Researcher: The target is an ester cyclase: MQFKIEEIEKGLKKYSDEKASVENHLEIFDTLAFQVFSNQEWVRLHESHSDSIKVNWPDGHQSFGINTYNENLKALFVYAPDTKIISHPMKFGSGEFTCVMGIVTGTFSKPMPIAGGKFIQPTGKKYSIPMCTVGHWKNGVIAEEWLYWDNAAFMKQIGLTP

The starting nanobody, numbered sequentially along its chain: QVQLQESGGGLVQAGGSLRLSCAASGTTDTLNILGWYRQAPGKERELVAGIVGGFLILYADSVKSRFTISRDNAKNTVYLQMNSLKPEDTAVYYCAAERPSDIDTSYWGQGTQVTVSS

Co-folded model of the target and the binder:
């Protein structure tokens, strides 16, 4: 009886500690989305992401390092400067992982650069797409991230495809 | 001292397939490989398939559904799978890259010739 009670108490503490850790990670990610990203506070990106962050993009390519990640995020604001994450309708986590569904909106209102000094002219069209972010957390920051959204829907909404 | 090297071009009959590769070497930190452009004789270089807007994959209307761009980050390599090739696809195909801090400077490979015979 006594040794089984001690094992149960140890299990309950582990569960509680893991739940508190997940809740903290979700709170950090909310701050990233609603403040850091949406207000373009790029000096704060390190509060949620490792300097050596590995990012898995929706098309399956990967990027390495917080500077590259930052430049990729900034690129969206070049042609859609009013981009914001407006809500997190679904979020959860387990262990060292989080999964967050966000709603991102913006307007294709500025020229989009392409190679050779050329641009795709803005359509003035708005977009609203769901985006899923899976994070693997280590030492209080995301060390690896998986990003999912429907690029075909995004391109259609902003008028790049019919 | 960025170097881009294309390979995989050649002569193919209409309806055939080719797979182009672009490998980046040298100082590649913060380098964004943008994808594939092509230039037929007497014409301007045009986008075929590439990453625009940071993360969007855009295809020229003339190649949509026939061409697919992909990446292998472990090899720092970008691919163009070209299916159902047409004589109109005949061109020199170039890989492009840039640094986000200097979007006025584009890095280009030497190009690889693709010739599609009828």
């Amino acid at each position: 009886m006594q040794f089984k009670i001690e094992e149960i108490e140890k299990g309950l503490k582990k569960y509680s500690d893991e739940k508190a850790s997940v809740e903290n990670h979700l709170e950090i990610f909310d701050t990233l989305a609603f403040q850091v990203f949406s207000n373009q506070e790029w000096v704060r990106l390190h509060e949620s992401h490792s300097d050596s962050i590995k990012v898995n993009w929706p098309d399956g390519h990967q990027s390495f390092g917080i500077n590259t990640y930052n430049e990729n995020l900034k690129a969206l604001f070049v042609y859609a400067p009013d981009t914001k994450i407006i809500s997190h309708p679904m979020k959860f986590g387990s262990g060292e992982f989080t999964c967050v569904m966000g709603i991102v909106t913006g307007t294709f209102s500025k020229p989009m650069p392409i190679a050779g000094g050329k641009f795709i002219q803005p359509t003035g069209k708005k977009y609203s797409i769901p985006m899923c972010t899976v994070g693997h957390w280590k030492n209080g920051v995301i060390a690896e991230e998986w990003l999912y959204w429907d690029n075909a829907a995004f391109m259609k909404q902003i008028g790049l495809t019919p | 001292q960025v170097q881009l090297q294309e390979s995989g071009g050649g002569l193919v009959q209409a309806g055939g397939s080719l797979r182009l590769s672009c490998a980046a070497s040298g100082t590649t930190d913060t380098l964004n490989i943008l994808g594939w452009y092509r230039q037929a004789p007497g014409k301007e270089r045009e986008l075929v398939a590439g990453i625009v807007g940071g993360f969007l994959i855009l295809y020229a209307d003339s190649v949509k559904s026939r061409f697919t761009i992909s990446r292998d980050n472990a090899k720092n390599t970008v691919y163009l799978q070209m299916n159902s090739l047409k004589p109109e696809d005949t061109a020199v195909y170039y890989c492009a890259a840039e640094r986000p801090s200097d979007i006025d400077t584009s890095y280009w490979g030497q190009g690889t010739q693709v010739t599609v015979s009828s």

Modeller: Every structure and binding verdict here comes from computation rather than experiment.

Researcher: The nanobody's T30 in CDR1 has no steady contact, while its F55 in CDR2 rests against target W57, L76, W149 and F154. Is predicted binding gained or reduced with T30->I and F55->M?

Modeller: Neither; it's about unchanged, so the starting design remains the parent sequence. I30 reaches target F64, and M55 keeps both tryptophans but loses L76 and F154. Gain and loss may cancel.

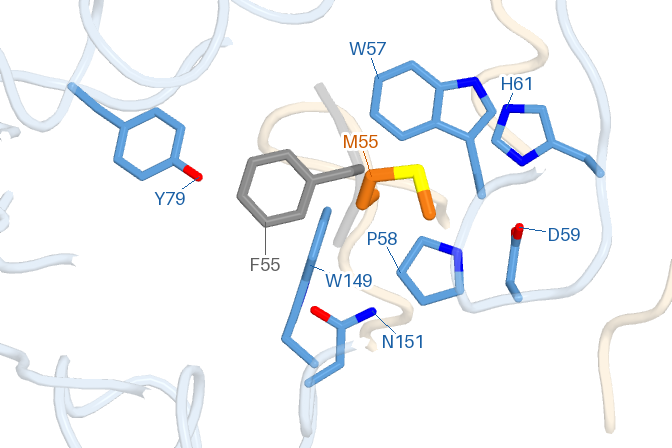
F55->M near target W57, Y79 and W149, with the old side chain gray, the new one orange and target residues blue. Only one of the repeated predictions is pictured each time, with dashes for its possible hydrogen bonds; the text follows the consensus of the predictions, so the two can differ.

Researcher: In CDR2, V52 touches target M112 and I114, and L56 touches F154 and M155. Claim: the V52->I, L56->K variant and the parent sequence are predicted to bind about equally. True or false?

Modeller: False; the variant scores far worse, with no reliable placement. Lysine's charge may suit that greasy patch poorly, though isoleucine's extra bulk could also matter.

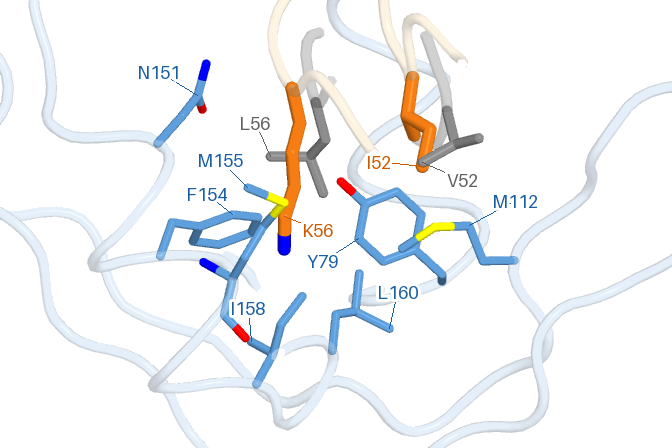
L56->K and V52->I laid onto the parent's pose, near target M112, F154 and M155.

Researcher: CDR1's L34 has no steady contact, and CDR3's S106 grazes target A115. Is the L34->Y, S106->G variant predicted to be worse at binding?

Modeller: No, it's far better and becomes the parent sequence. Y34 only brushes target A115, and G106 brushes G116 and G117, which explains little. But the pose shifts: nanobody I33 meets target I114 and A115, while nanobody E44 loses its salt bridge to K118. The pair may help by reseating the binder.

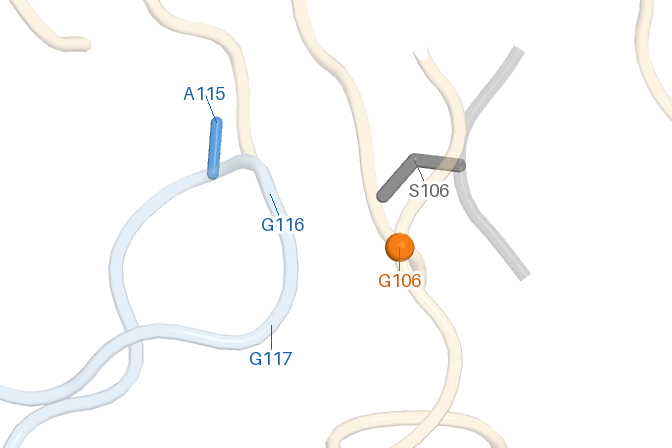
S106->G beside target A115, G116 and G117.

Researcher: CDR2's L58 skims target M112, I114, I120, M155 and L160, and CDR3's A96 sits against A115. Is predicted binding enhanced by L58->A with A96->L?

Modeller: No, greatly diminished, and the docking is uncertain. Alanine may leave that hydrophobic patch uncovered, or leucine may crowd target A115.

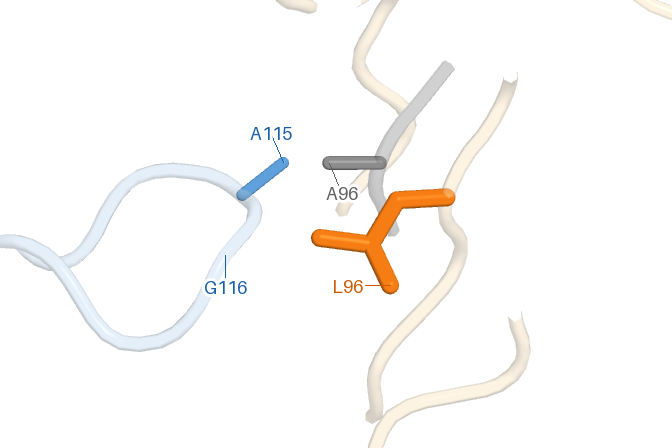
A96->L beside target A115 and G116.

Researcher: Nanobody F55 now contacts target L73, L76 and W149, with a backbone hydrogen bond to W149. What's the predicted binding outcome of F55->V with A96->G, at the A115 contact?

Modeller: A large reduction. V55 touches target W57 and W149 but loses both leucines and the hydrogen bond, and G96 hardly reaches A115. Both smaller residues probably leave gaps.

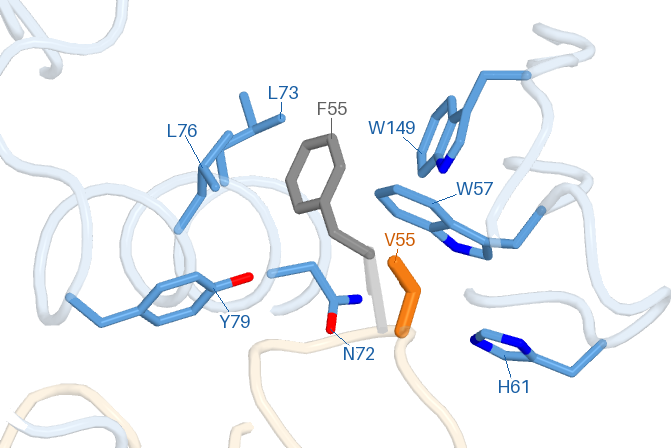
F55->V among target W57, L73, L76 and W149.

Researcher: CDR3's D104 grazes target F119, and L58 borders the hydrophobic patch. If L58->E and D104->K were made, would you expect a stronger or weaker binder?

Modeller: Much weaker, with no dependable pose. Burying glutamate among nonpolar side chains is probably costly, though the charge reversal at 104 may contribute.

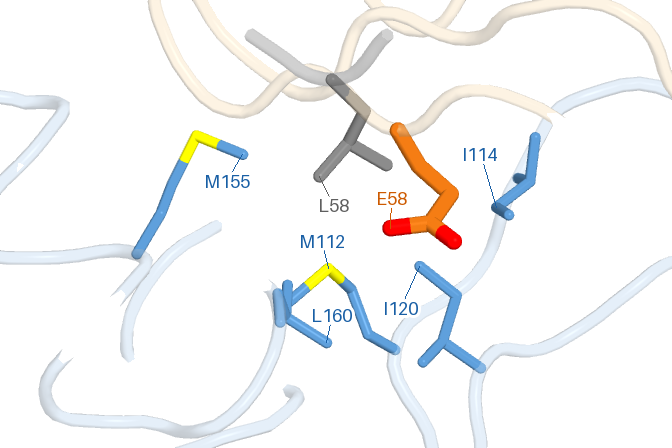
L58->E near target M112, I114, I120, M155 and L160.

Researcher: CDR3's A97 lightly touches target A115 and G116, and F55 lies against L73, L76 and W149. Is predicted binding gained or reduced with F55->H and A97->Q?

Modeller: Sharply reduced, and the complex is unresolved. Histidine keeps a ring but may be too polar for those neighbours, and glutamine may not fit beside the target loop.

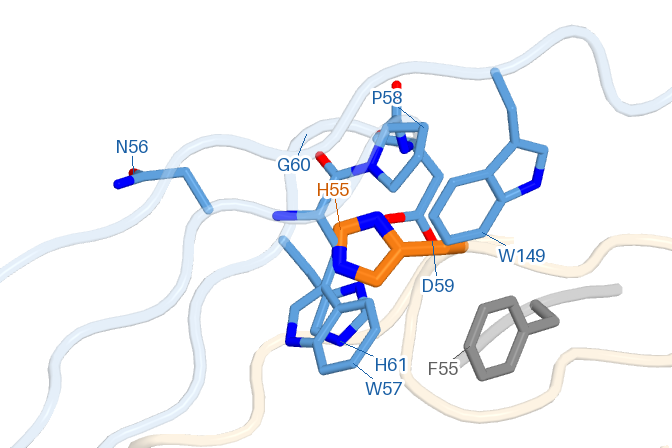
F55->H laid onto the parent's pose, near target W57, H61 and W149.

Researcher: CDR1's N32 hydrogen-bonds to target E71's backbone, and CDR2's G53 grazes N72 and A75. Claim: the N32->Q, G53->V variant and the parent sequence bind about equally in the model. True or false?

Modeller: False; the variant is predicted to bind far worse. Q32 touches target N72 without that hydrogen bond, and V53 meets H61. Nanobody V52 and L56 lose M112 and F154 respectively, suggesting the added bulk displaces CDR2.

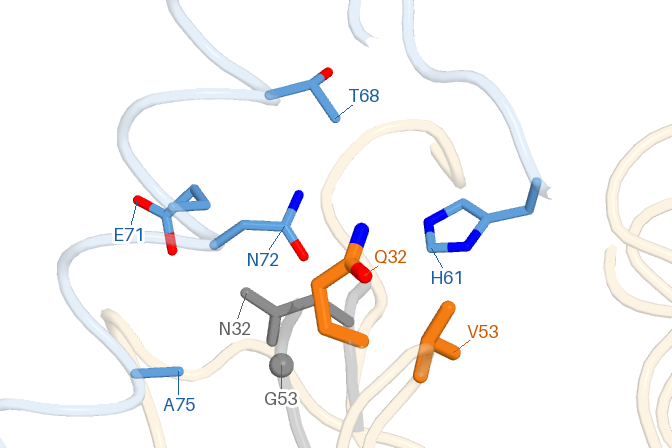
N32->Q and G53->V near target H61, E71, N72 and A75.

Researcher: Nanobody T30 now touches target E71, which CDR3's P100 only skims. Is the T30->I, P100->V variant expected to bind worse?

Modeller: No, far better, and it becomes the parent sequence. I30 lies against target N67, T68 and E71, and V100 against E71, K74 and A75. These branched hydrocarbons probably cover the helix more fully, though neither earns sole credit. Framework Y37 also gains a hydrogen bond to target I114's backbone.

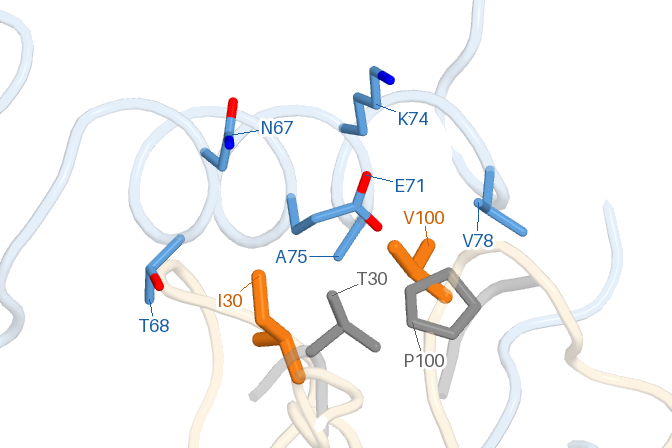
P100->V and T30->I along target N67, T68, E71, K74 and A75.

Researcher: Nanobody N32 still bonds to target E71's backbone, and V52 contacts Y79 and M112. Is predicted binding enhanced by N32->F with V52->F?

Modeller: No, severely diminished, without a credible pose. Phenylalanine cannot make asparagine's side-chain hydrogen bond, and either ring may be too large.

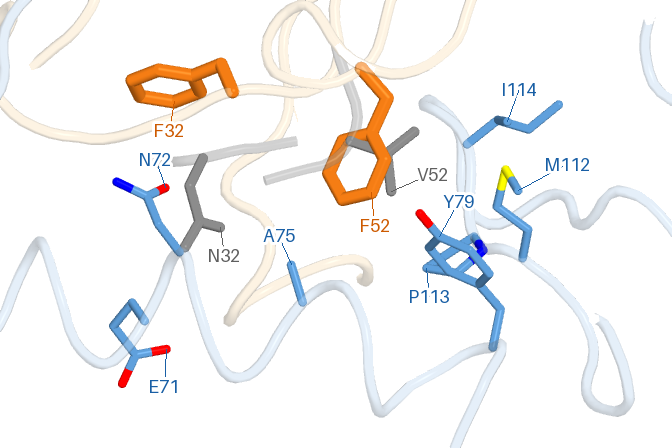
V52->F and N32->F near target E71, Y79 and M112.

Researcher: F55 now nestles among target F37, L73, L76, M131 and W149. CDR3's E98 touches A115 and hydrogen-bonds to the G116 and G117 backbone. What's the predicted outcome of F55->M with E98->Q?

Modeller: No meaningful shift, so the parent sequence stays. M55 keeps target L76 and W149, including the backbone bond, and Q98 bonds to A115's backbone instead. Methionine seems large and nonpolar enough to stand in.

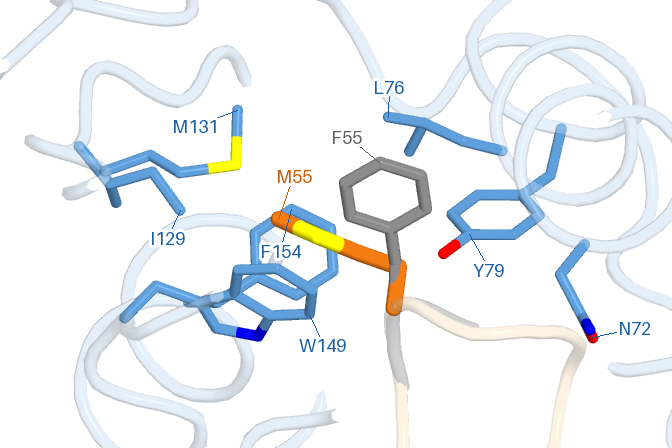
F55->M near target L76, M131 and W149.

Researcher: Nanobody L56 contacts target M112, F154 and M155, and L58 contacts M155. With L56->V and L58->F, would you expect a stronger or weaker binder?

Modeller: Much weaker. V56 keeps only target M155, which F58 scarcely reaches, and nanobody Y37 and L47 lose I114. Shape appears to matter here as well as hydrophobicity.

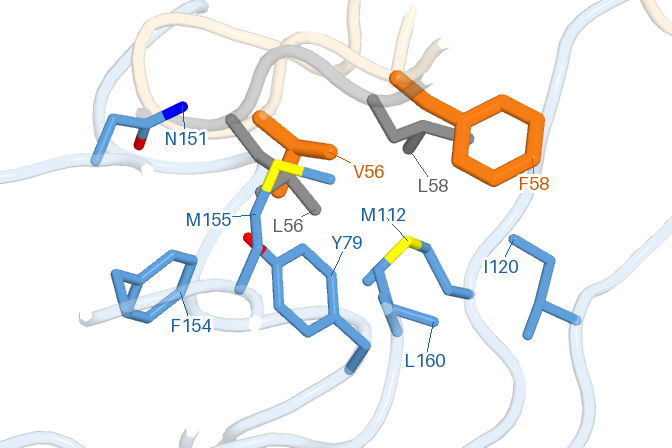
L56->V and L58->F near target M112, F154 and M155.

Researcher: CDR3's I103 rests on target V78, P113 and F119, and L56 on M112, F154 and M155. Is predicted binding gained or reduced with L56->D and I103->E?

Modeller: Greatly reduced. D56 hydrogen-bonds to target Y79 but loses M112, and E103 abandons all three partners, just brushing G117. The new bond probably cannot repay putting charges on nonpolar surfaces.

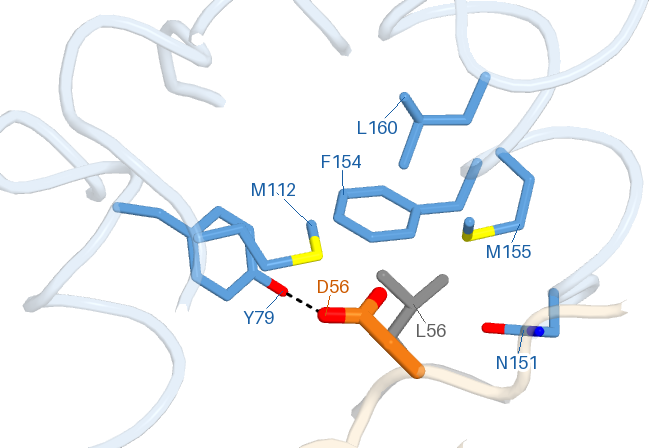
L56->D near target Y79, M112, F154 and M155.

Researcher: Nanobody Y34 skims target I114 and A115, and G53 skims N72 and A75. Claim: the Y34->K, G53->M variant and the parent sequence are predicted to bind about equally. True or false?

Modeller: False; it scores far worse, with no trustworthy placement. Methionine may lack room against the helix, and lysine may be a poor substitute for the aromatic ring.

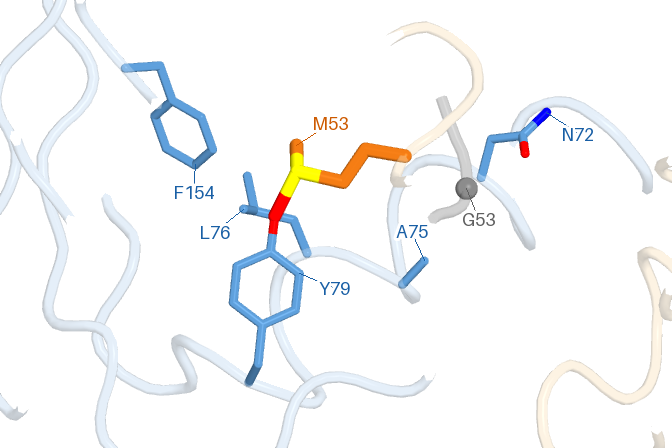
G53->M near target N72, A75 and L76.

Researcher: At those same positions, is the Y34->N, G53->Y variant predicted to be worse at binding?

Modeller: Yes, far worse, and again the pose is uncertain. Valine, methionine and tyrosine at 53 all accompany large losses, suggesting tight space, but each comes with another replacement.

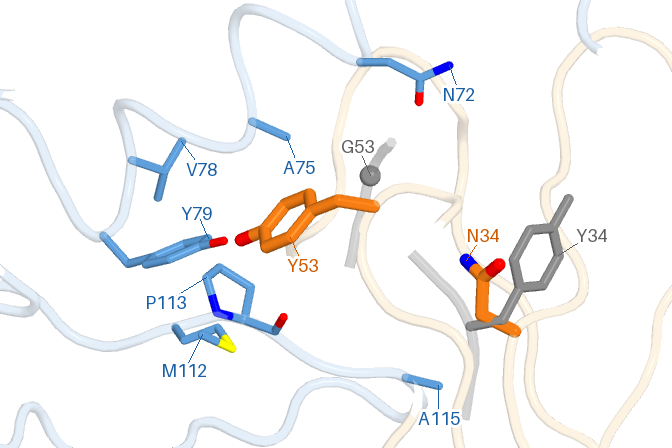
G53->Y and Y34->N near target N72, A75 and A115.

Researcher: Nanobody A96 touches target A115, and V100 covers E71, K74 and A75. Is predicted binding enhanced by A96->Q with V100->N?

Modeller: No, strongly diminished. Q96 adds a hydrogen bond to target G116's backbone, but N100 retains only A75, and nanobody Y37 and L47 lose I114. The lost packing probably outweighs the bond.

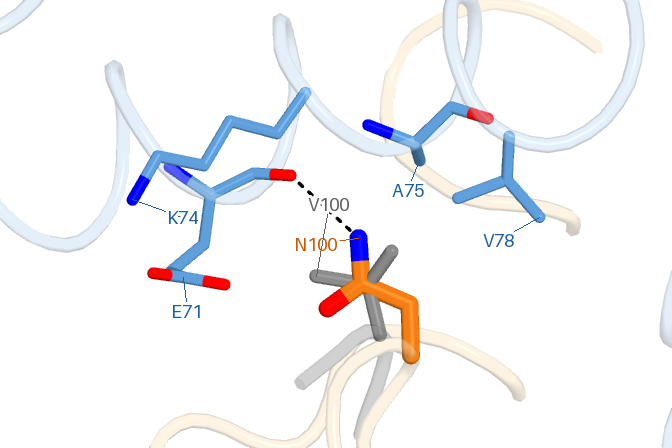
V100->N beside target E71, K74 and A75.

Researcher: In CDR2, G54's backbone hydrogen-bonds to target N72, and Y59 grazes M155. What's the predicted binding outcome of G54->S with Y59->W?

Modeller: A reduction. S54 bonds to target H61 and N72, and W59 settles against M155, but nanobody I30 and N32 lose E71. Accommodating the pair may pull CDR1 off the helix.

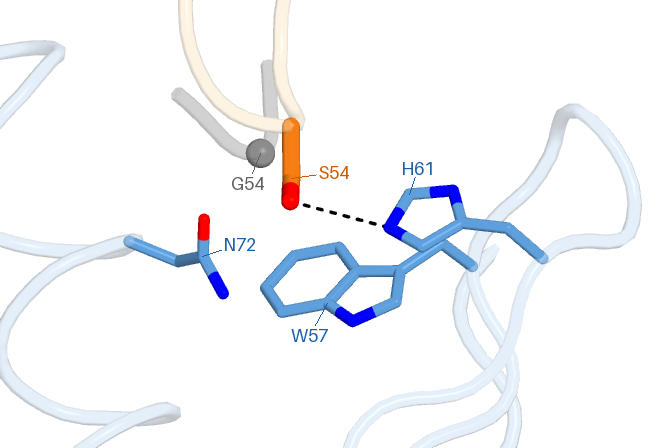
G54->S beside target W57, H61 and N72.

Researcher: Which design comes out best overall?

Modeller: The one carrying T30->I, L34->Y, P100->V and S106->G. It is predicted to bind far better than the start, with a confidently modelled interface.

Its sequence is: QVQLQESGGGLVQAGGSLRLSCAASGTTDILNIYGWYRQAPGKERELVAGIVGGFLILYADSVKSRFTISRDNAKNTVYLQMNSLKPEDTAVYYCAAERVSDIDTGYWGQGTQVTVSS

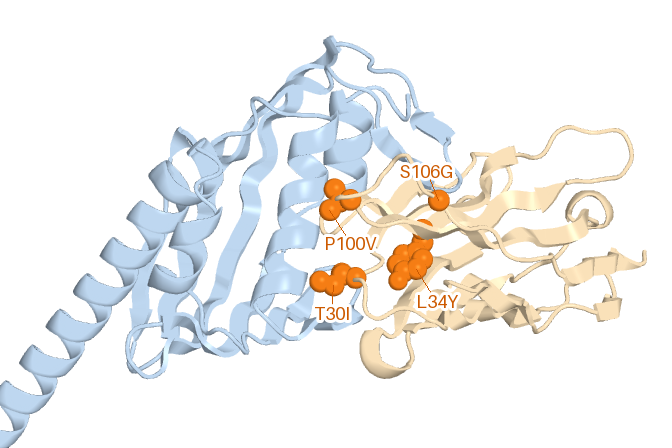
The final complex, with the target pale blue, the binder pale orange and side chains differing from the start as orange spheres.

Researcher: What does this target want from a binder?

Modeller: The predictions favor a hydrophobic CDR2: phenylalanine or methionine at 55 against target L76 and W149, valine at 52 by Y79 and M112, and leucines at 56 and 58 by M155. Glycines at 53 and 54 seem to let that loop approach target N72.

Along the target helix, they favor nanobody I30 and V100 for packing and N32 for a backbone hydrogen bond, with I103 covering target V78, P113 and F119. Around the target's 114–118 stretch, they favor a small A96, nonpolar I33 and L47, and hydrogen bonds from Y37, W108 and glutamate or glutamine at 98, with Y34 and G106 kept together.

They disfavor charges at nanobody 56, 58 and 103, extra bulk at 52, 53 and 96, and trading packing for a hydrogen bond. Because the replacements come in pairs, each single-position preference remains an inference.